The target is a DUF4154 domain-containing protein from Cellvibrio, possibly just one domain of it: MLSTPFFVASAQASEASLRVAFVYNFLKFIEWPQRENQPISLCALGAEGITRQALAQLEKKSQPQRFIQVVYIDKADDLGQHLTSCQMIYRPMSGERFPLPAQLPPGALLVADEPDPSDKRVAIALVRTVDNRIEFIINEWAIGHAGVKVSSQLLKLARKPTKERS

The starting binder is a 66-residue minibinder: SSEDEEDEEEAEEYVSFVSALFGDTVAEAEEHAEDPEELEELIEEIAEYFLEALQFFFKLERAERQ

Structure prediction before any mutation:
């Protein structure tokens, strides 16, 4: 395979689409008990390019059984005014420089691509493994803090964290 | 019966969603590929990601059934 800029960009775009497909499934297998039959806001931090297109498809295709509204937050200064309205906060690879909120309000679930493994705010980490597949790691403390219910099916497929917390 | 209909409908919705996602990626490859051979290689790569997205859903479905 020749090392060309477009081949690298195509792989990044395909991976971005795949990660949004994971997020779609998270939204289907996670419940916000205090928001039954109400819209779920997915707040995307620093989403660009194919990620924005994929999130638009997620919003469109999630109806009518899930009323998902995607909110694009492109500037860190705008995050504070949206925090209390976000049920899921997603920081994709394009937003890796976007600072994560210092505190998460109850009901907010943070999902991030390739986060710092020690960041306890992240409830679901989407990671590229050495086997060249996307997997996800669930922080059950953060799930409990968010006040959401995660299906046993999703929990069964989660990759185990590599380090214990004390 | 209603559970079976919901499962089939959810699978159809997911496949439709994933097809739309990777259709956009194919369209970008078509726009930027320099020749047909490069386009074919790009599409084969995209198909691997598409398959991975489908496999995740079916693993979830299988886990639900026990």
């Amino acid at each position: 395979m020749l090392s060309t800029p477009f081949f690298v960009a195509s792989a990044q775009a395909s991976e971005a689409s795949l990660r949004v497909a994971f997020v779609y499934n998270f939204l289907k297998f996670i419940e916000w008990p205090q928001r039954e039959n109400q819209p779920i806001s997915l707040c995307a931090l620093g989403a660009e390019g194919i990620t924005r297109q994929a999130l638009a498809q997620l919003e469109k295709k999630s109806q009518p059984q899930r009323f998902i509204q995607v909110v694009y937050i492109d500037k860190a200064d705008d995050l504070g005014q949206h925090l209390t309205s976000c049920q899921m906060i997603y920081r994709p690879m394009s937003g890796e420089r976007f600072p994560l909120p210092a505190q998460l309000p109850p009901g907010a679930l943070l999902v991030a691509d390739e986060p710092d493994p020690s960041d306890k705010r992240v409830a679901i980490a989407l990671v590229r493994t050495v086997d060249n597949r996307i997997e996800f790691i669930i922080n059950e403390w953060a799930i409990g803090h968010a006040g959401v219910k995660v299906s046993s099916q999703l929990l069964k497929l989660a990759r185990k964290p590599t380090k214990e917390r004390s | 019966s209603s559970e079976d209909e919901e499962d089939e409908e959810e699978a159809e919705e997911y496949v439709s969603f994933v097809s739309a996602l990777f259709g956009d990626t194919v369209a970008e490859a078509e726009e930027h590929a320099e020749d047909p051979e490069e386009l074919e290689e790009l599409i084969e790569e995209i198909a691997e990601y598409f398959l991975e997205a489908l496999q995740f859903f079916f693993k979830l479905e299988r886990a639900e059934r026990q």

The site is mostly helical. It includes the target's stretch from S10 to F29, its residues between I50 and K61 and between Q153 and L157, and strand residues such as R133, I134 and F136. The binder faces it with two helices. All structures and outcomes here are computed rather than measured, so they may be mistaken. Each round makes replacements in the current lead, the best design so far, and is compared with it.

Problem: Is the binder predicted to bind better with Y14→F?

Solution: No, about the same, so the starting design stays. In the binder's first helix, Y14 lies against target Y24 and hydrogen-bonds to target N25. Phenylalanine keeps the ring contact but lacks the hydroxyl and loses the bond, which apparently contributes little.

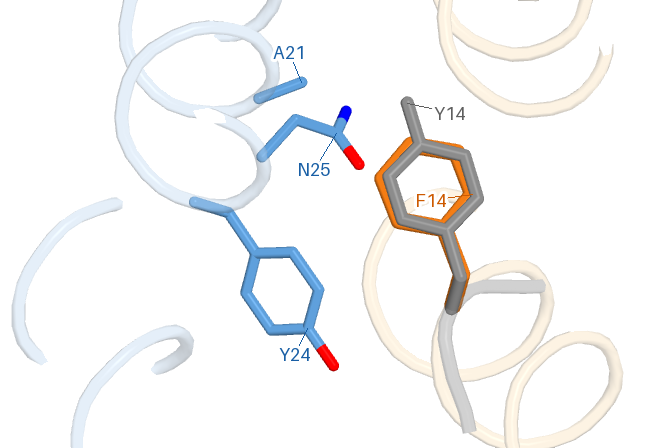
Y14→F beside target Y24 and N25, with the old side chain gray, the new one orange and target residues blue. Each close-up shows one of several predicted models, with close polar atoms joined by dashes; only those that persist from model to model count as bonds in the text.

Problem: Is Y49→F/F56→L bad news for predicted binding?

Solution: Yes, very bad news, and the pair is dropped. In the second helix, Y49 touches target S14, E15 and L18, while F56 nestles among target F22, N25, F136 and L157. The variant has no reliable placement. Leucine may underfill that largely hydrophobic patch, but the lost hydroxyl at 49 could also matter.

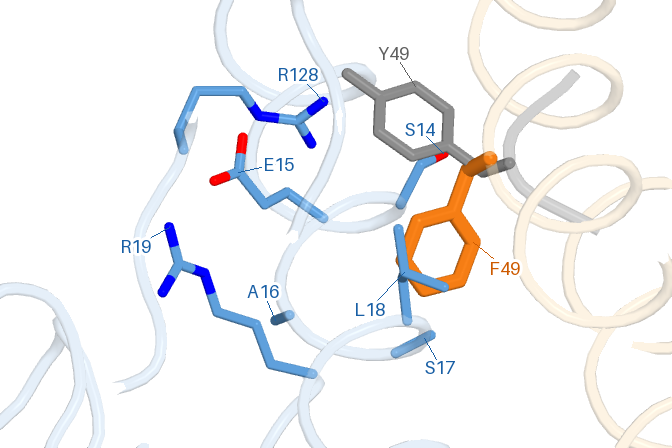
Y49→F, laid onto the earlier pose, near target S14, E15 and L18.

Problem: Does Y49→D/E64→R leave predicted binding intact?

Solution: Yes, and it improves it, making this the current lead. D49 still touches target S14 and L18, no longer reaches E15, and gains a hydrogen bond to S14. R64 rests against target Q153, as the glutamate did. Elsewhere, binder L42 gains target S10 and binder F22 loses S14. A short acceptor may suit the serine, though the charge reversal at 64 could equally be responsible.

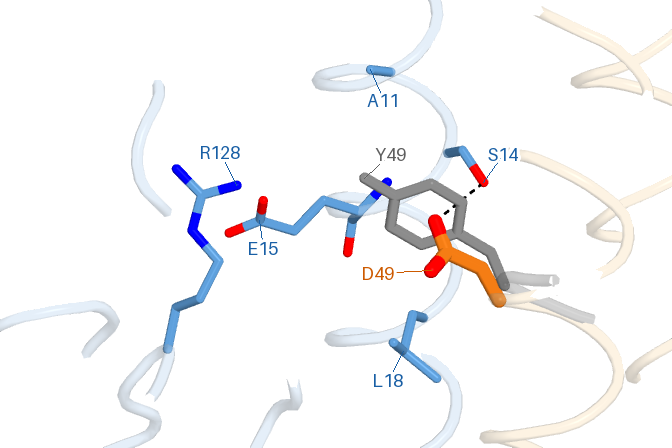
Y49→D with target S14, E15 and L18.

Problem: Does the model expect better binding with T25→K/E28→W/R64→L?

Solution: No, much worse, with no dependable pose. In the lead, T25 sits against target A13 and S14 and hydrogen-bonds to S17, E28 touches target I50, and R64 meets target Q153. Lysine and tryptophan may crowd the first helix's contact face, but no single replacement can be blamed.

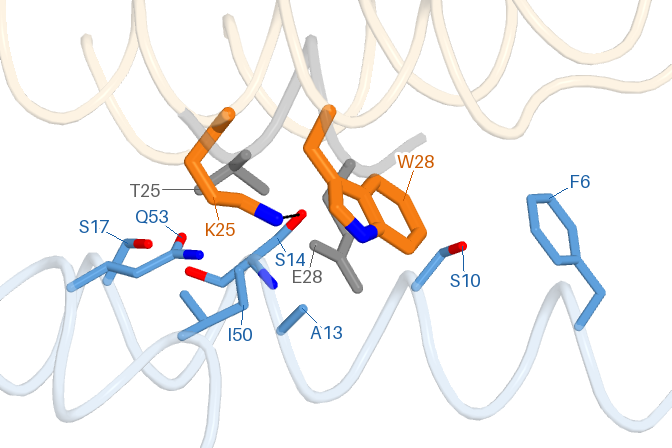
T25→K/E28→W near target A13, S14, S17 and I50.

Problem: Does A20→G/L21→F/A29→P spell trouble for modelled binding?

Solution: Yes, serious trouble, and the binder finds no clear position. A20 normally touches target Q57, L21 fits among target S17, A21, A54 and Q57, and A29 only grazes target S10. Glycine and proline both tend to destabilize helices, and phenylalanine adds bulk, so any of them could contribute.

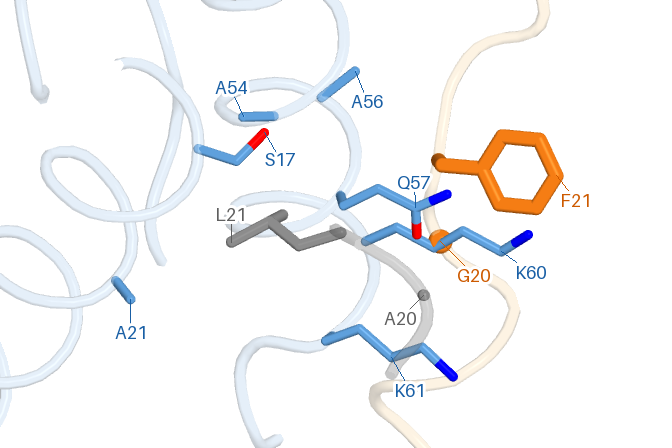
L21→F/A20→G, laid onto the earlier pose, near target S17, A21, A54 and Q57.

Problem: Does predicted binding survive E13→A/F17→L/E45→F?

Solution: No, it is severely impaired and the pose becomes uncertain. Binder E13 has no lasting contact, and E45 just brushes target A11 and S14. F17, however, is surrounded by target A21, Y24, Q57, L58 and K61. Losing its broad ring is a plausible cause, although this round does not isolate it.

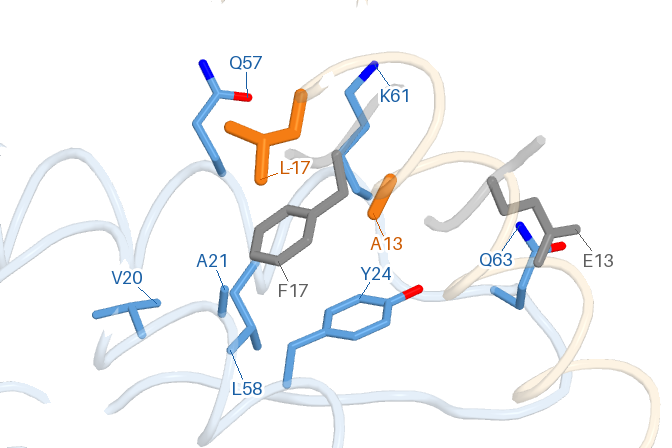
F17→L/E13→A, laid onto the earlier pose, near target Y24, Q57, L58 and K61.

Problem: Is binding expected to improve with D24→L?

Solution: No, it is far worse, and the complex cannot be modelled with confidence. D24, in the first helix, hydrogen-bonds to target Q57, which leucine's side chain cannot do. This replacement comes alone, suggesting that the position needs a polar partner for the glutamine or cannot accommodate a greasy one.

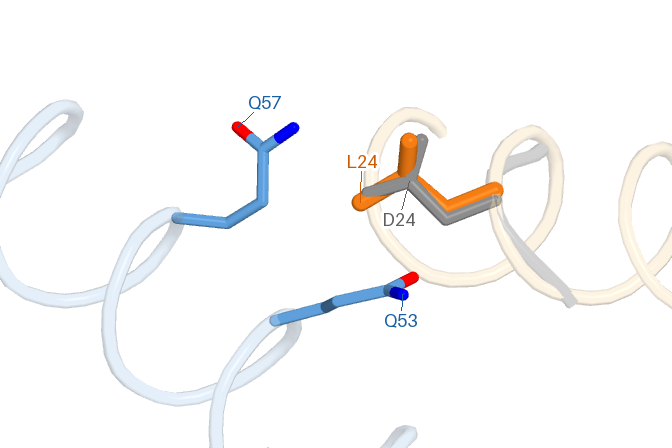
D24→L, laid onto the earlier pose, beside target Q53 and Q57.

Problem: Is T25→Q/H32→Y/F56→W unwelcome news for computed binding?

Solution: Yes, very much so, and no trustworthy pose emerges. Binder H32 has no steady partner in this lead, but T25 bonds to target S17 and F56 occupies the patch around target F22 and F136. Larger side chains may overfill either spot, though their effects cannot be separated.

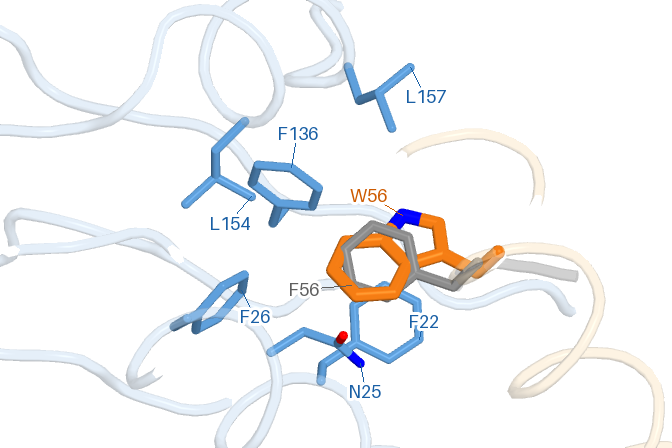
F56→W, laid onto the earlier pose, among target F22, N25, F136 and L157.

Problem: Does F17→E/E52→P/F57→L preserve predicted binding?

Solution: No, it damages it badly, leaving the placement unresolved. Glutamate brings charge to the spot where F17 meets target Y24 and L58. Proline may distort the second helix, and it removes E52's contacts with target L18 and R133 and its hydrogen bond to the I134 backbone. Binder F57 only skims target N25, so the other two are likelier causes.

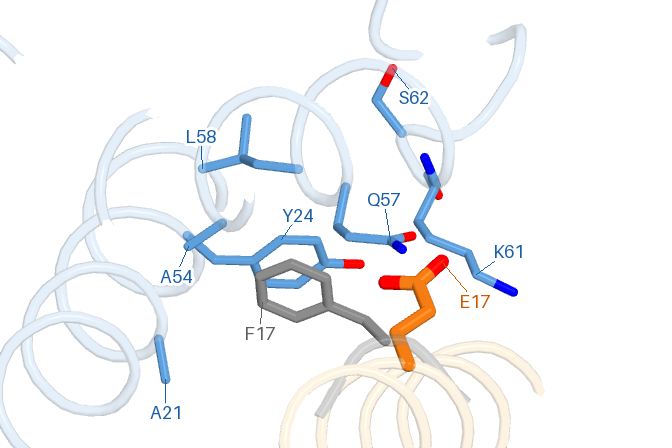
F17→E, laid onto the earlier pose, near target A21, Y24, L58 and K61.

Problem: Is the binder predicted to do better with L42→R?

Solution: No, about the same, and the lead is unchanged. Both side chains touch target S10 from the second helix. This modest contact with a small polar residue seems not to need a hydrophobic partner.

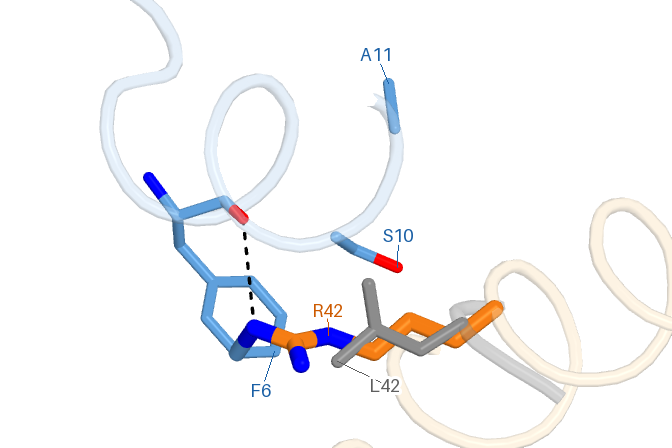
L42→R near target F6, S10 and A11.

Problem: Is Q55→S bad news for modelled binding?

Solution: No, neither good nor bad, and it is not kept. Binder Q55 hydrogen-bonds to target R133, whereas the shorter serine makes no sustained contact. The bond appears dispensable, perhaps because water can satisfy these polar groups equally well.

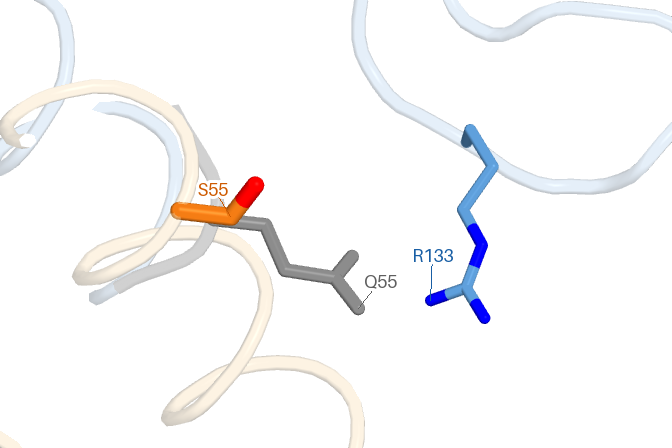
Q55→S beside target R133.

Problem: Does L21→F/A63→R leave computed binding intact?

Solution: No, it greatly impairs it, and the pose is unreliable. Phenylalanine again replaces the leucine lying between target A21 and A54, while arginine replaces an alanine touching target Q153. Both variants containing F21 fare badly, which hints at crowding, but neither tests it alone.

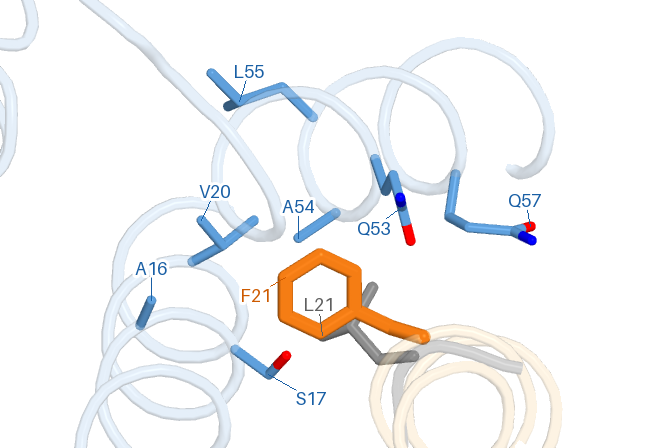
L21→F, laid onto the earlier pose, near target S17, A54 and Q57.

Problem: Does the model expect better binding with A63→L?

Solution: Yes, better, and this becomes the current lead. Near the end of the second helix, alanine reaches only target Q153. Leucine keeps that contact and extends to target K156 and L157. The gain probably comes from burying more nonpolar surface against a leucine and the hydrocarbon stem of a lysine.

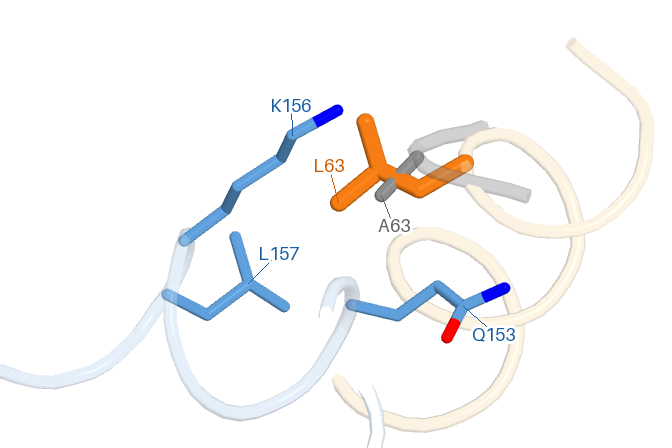
A63→L with target Q153, K156 and L157.

Problem: Does F22→L/E52→I/F56→K spell trouble for predicted binding?

Solution: Yes, a great deal, with no credible pose. Binder F22 normally covers target S17 and L18. Isoleucine at 52 cannot supply a side-chain bond to the target I134 backbone, and lysine at 56 brings charge where the ring meets target F22, F26, F136 and L157. Each change could be costly.

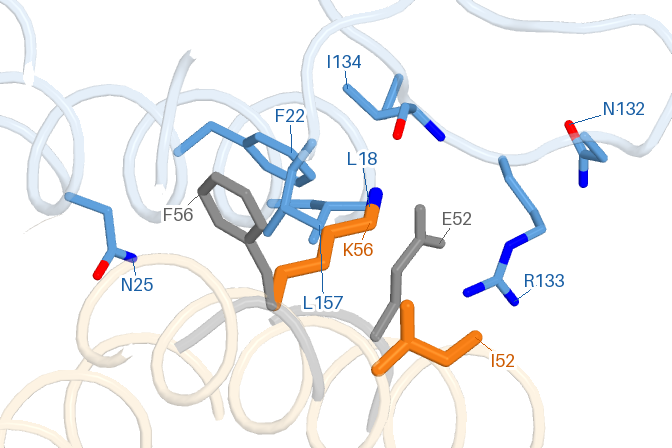
F56→K/E52→I, laid onto the earlier pose, near target F22, R133, I134 and L157.

Problem: Does modelled binding hold up with L21→H?

Solution: No, it is impaired, and leucine stays. Histidine gains a hydrogen bond to target S17 and still touches A54, but loses target A21 and Q57. Binder R64 also no longer sits close to the like-charged target K28. The new bond apparently cannot compensate for a flat, polar ring fitting less well than an aliphatic side chain.

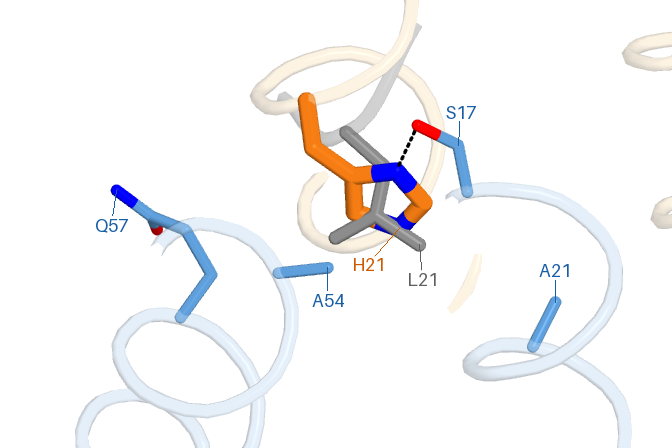
L21→H among target S17, A21, A54 and Q57.

Problem: Is binding predicted to be better with E10→N/S16→H/E61→P?

Solution: No, worse, and the binder adopts a different pose. In the lead, E10 and E61 form salt bridges with target K28, and S16 hydrogen-bonds to target K61. Now N10 touches target L18, H16 has no stable partner, and P61 lies against target I50 and Q53, its backbone bonded to S17. The lost polar links may help orient the binder, though proline could also disturb its helix.

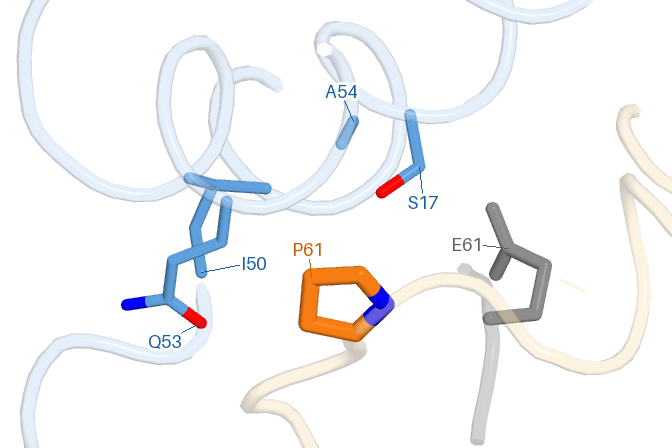
E61→P near target S17, I50 and Q53, with the old binder laid onto the new pose.

Problem: Is L42→K bad news for computed binding?

Solution: No, it makes little difference, so the lead stands. Leucine here touches target F7 and S10, while lysine keeps only S10, and binder H32 loses target F6. These outlying aromatic contacts seem to count for little.

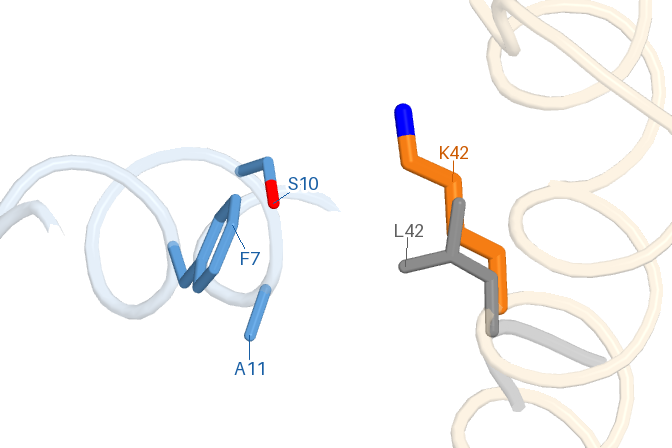
L42→K near target F7, S10 and A11.

Problem: Does L21→I/L42→R/E45→R leave predicted binding intact?

Solution: Yes, and it improves it, so all three are kept. I21 retains target S17, A54 and Q57 but loses A21. R42 keeps target S10 and gives up F7, and binder H32 loses target F6. E45 only brushed target F7, A11 and S14, whereas R45 approaches the like-charged target R128. These contacts do not explain the gain. L42→R alone was neutral in an earlier lead, which points tentatively to the other replacements or their combination.

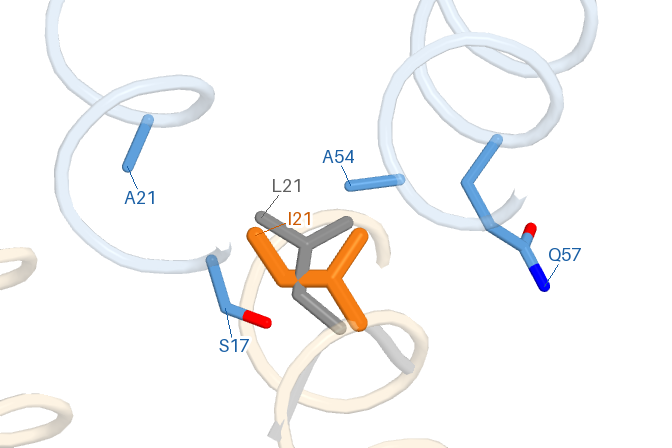
L21→I with target S17, A21, A54 and Q57.

The best design overall carries L21→I/L42→R/E45→R/Y49→D/A63→L/E64→R. It has a confidently modelled interface and is predicted to bind far better than the start.

Its sequence is: SSEDEEDEEEAEEYVSFVSAIFGDTVAEAEEHAEDPEELEERIERIAEDFLEALQFFFKLERLRRQ

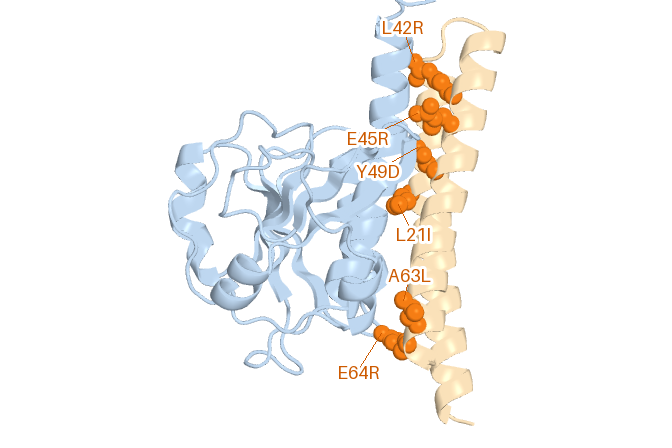
The whole final complex, with the target pale blue, the binder pale orange and side chains that differ from the start as orange spheres.

For this target, the predictions favor a hydrophobic contact face supported by selected polar residues. Binder F17 fills the space by target Y24 and L58, F56 covers target F22 and F136, and L60 lies against target F29, L154 and L157. Keeping them looks prudent, although F17 and F56 change only alongside other residues and L60 is never varied. Single replacements give clearer advice: leucine over alanine at binder position 63, aspartate over leucine at 24, and leucine over histidine at 21, where the best design has the similarly aliphatic isoleucine.

With less certainty, the predictions favor keeping binder T25 and D49 as hydrogen-bond partners for target S17 and S14, E52 for the target I134 backbone, and E10 and E61 as acids beside target K28. Binder position 42 tolerates a positive charge, and the hydrogen bonds from Y14 and Q55 appear optional. The changes to avoid, judging mostly from combined replacements, are prolines within the helices, charges at binder positions 17 and 56, and bulkier side chains at 21, 25 and 56.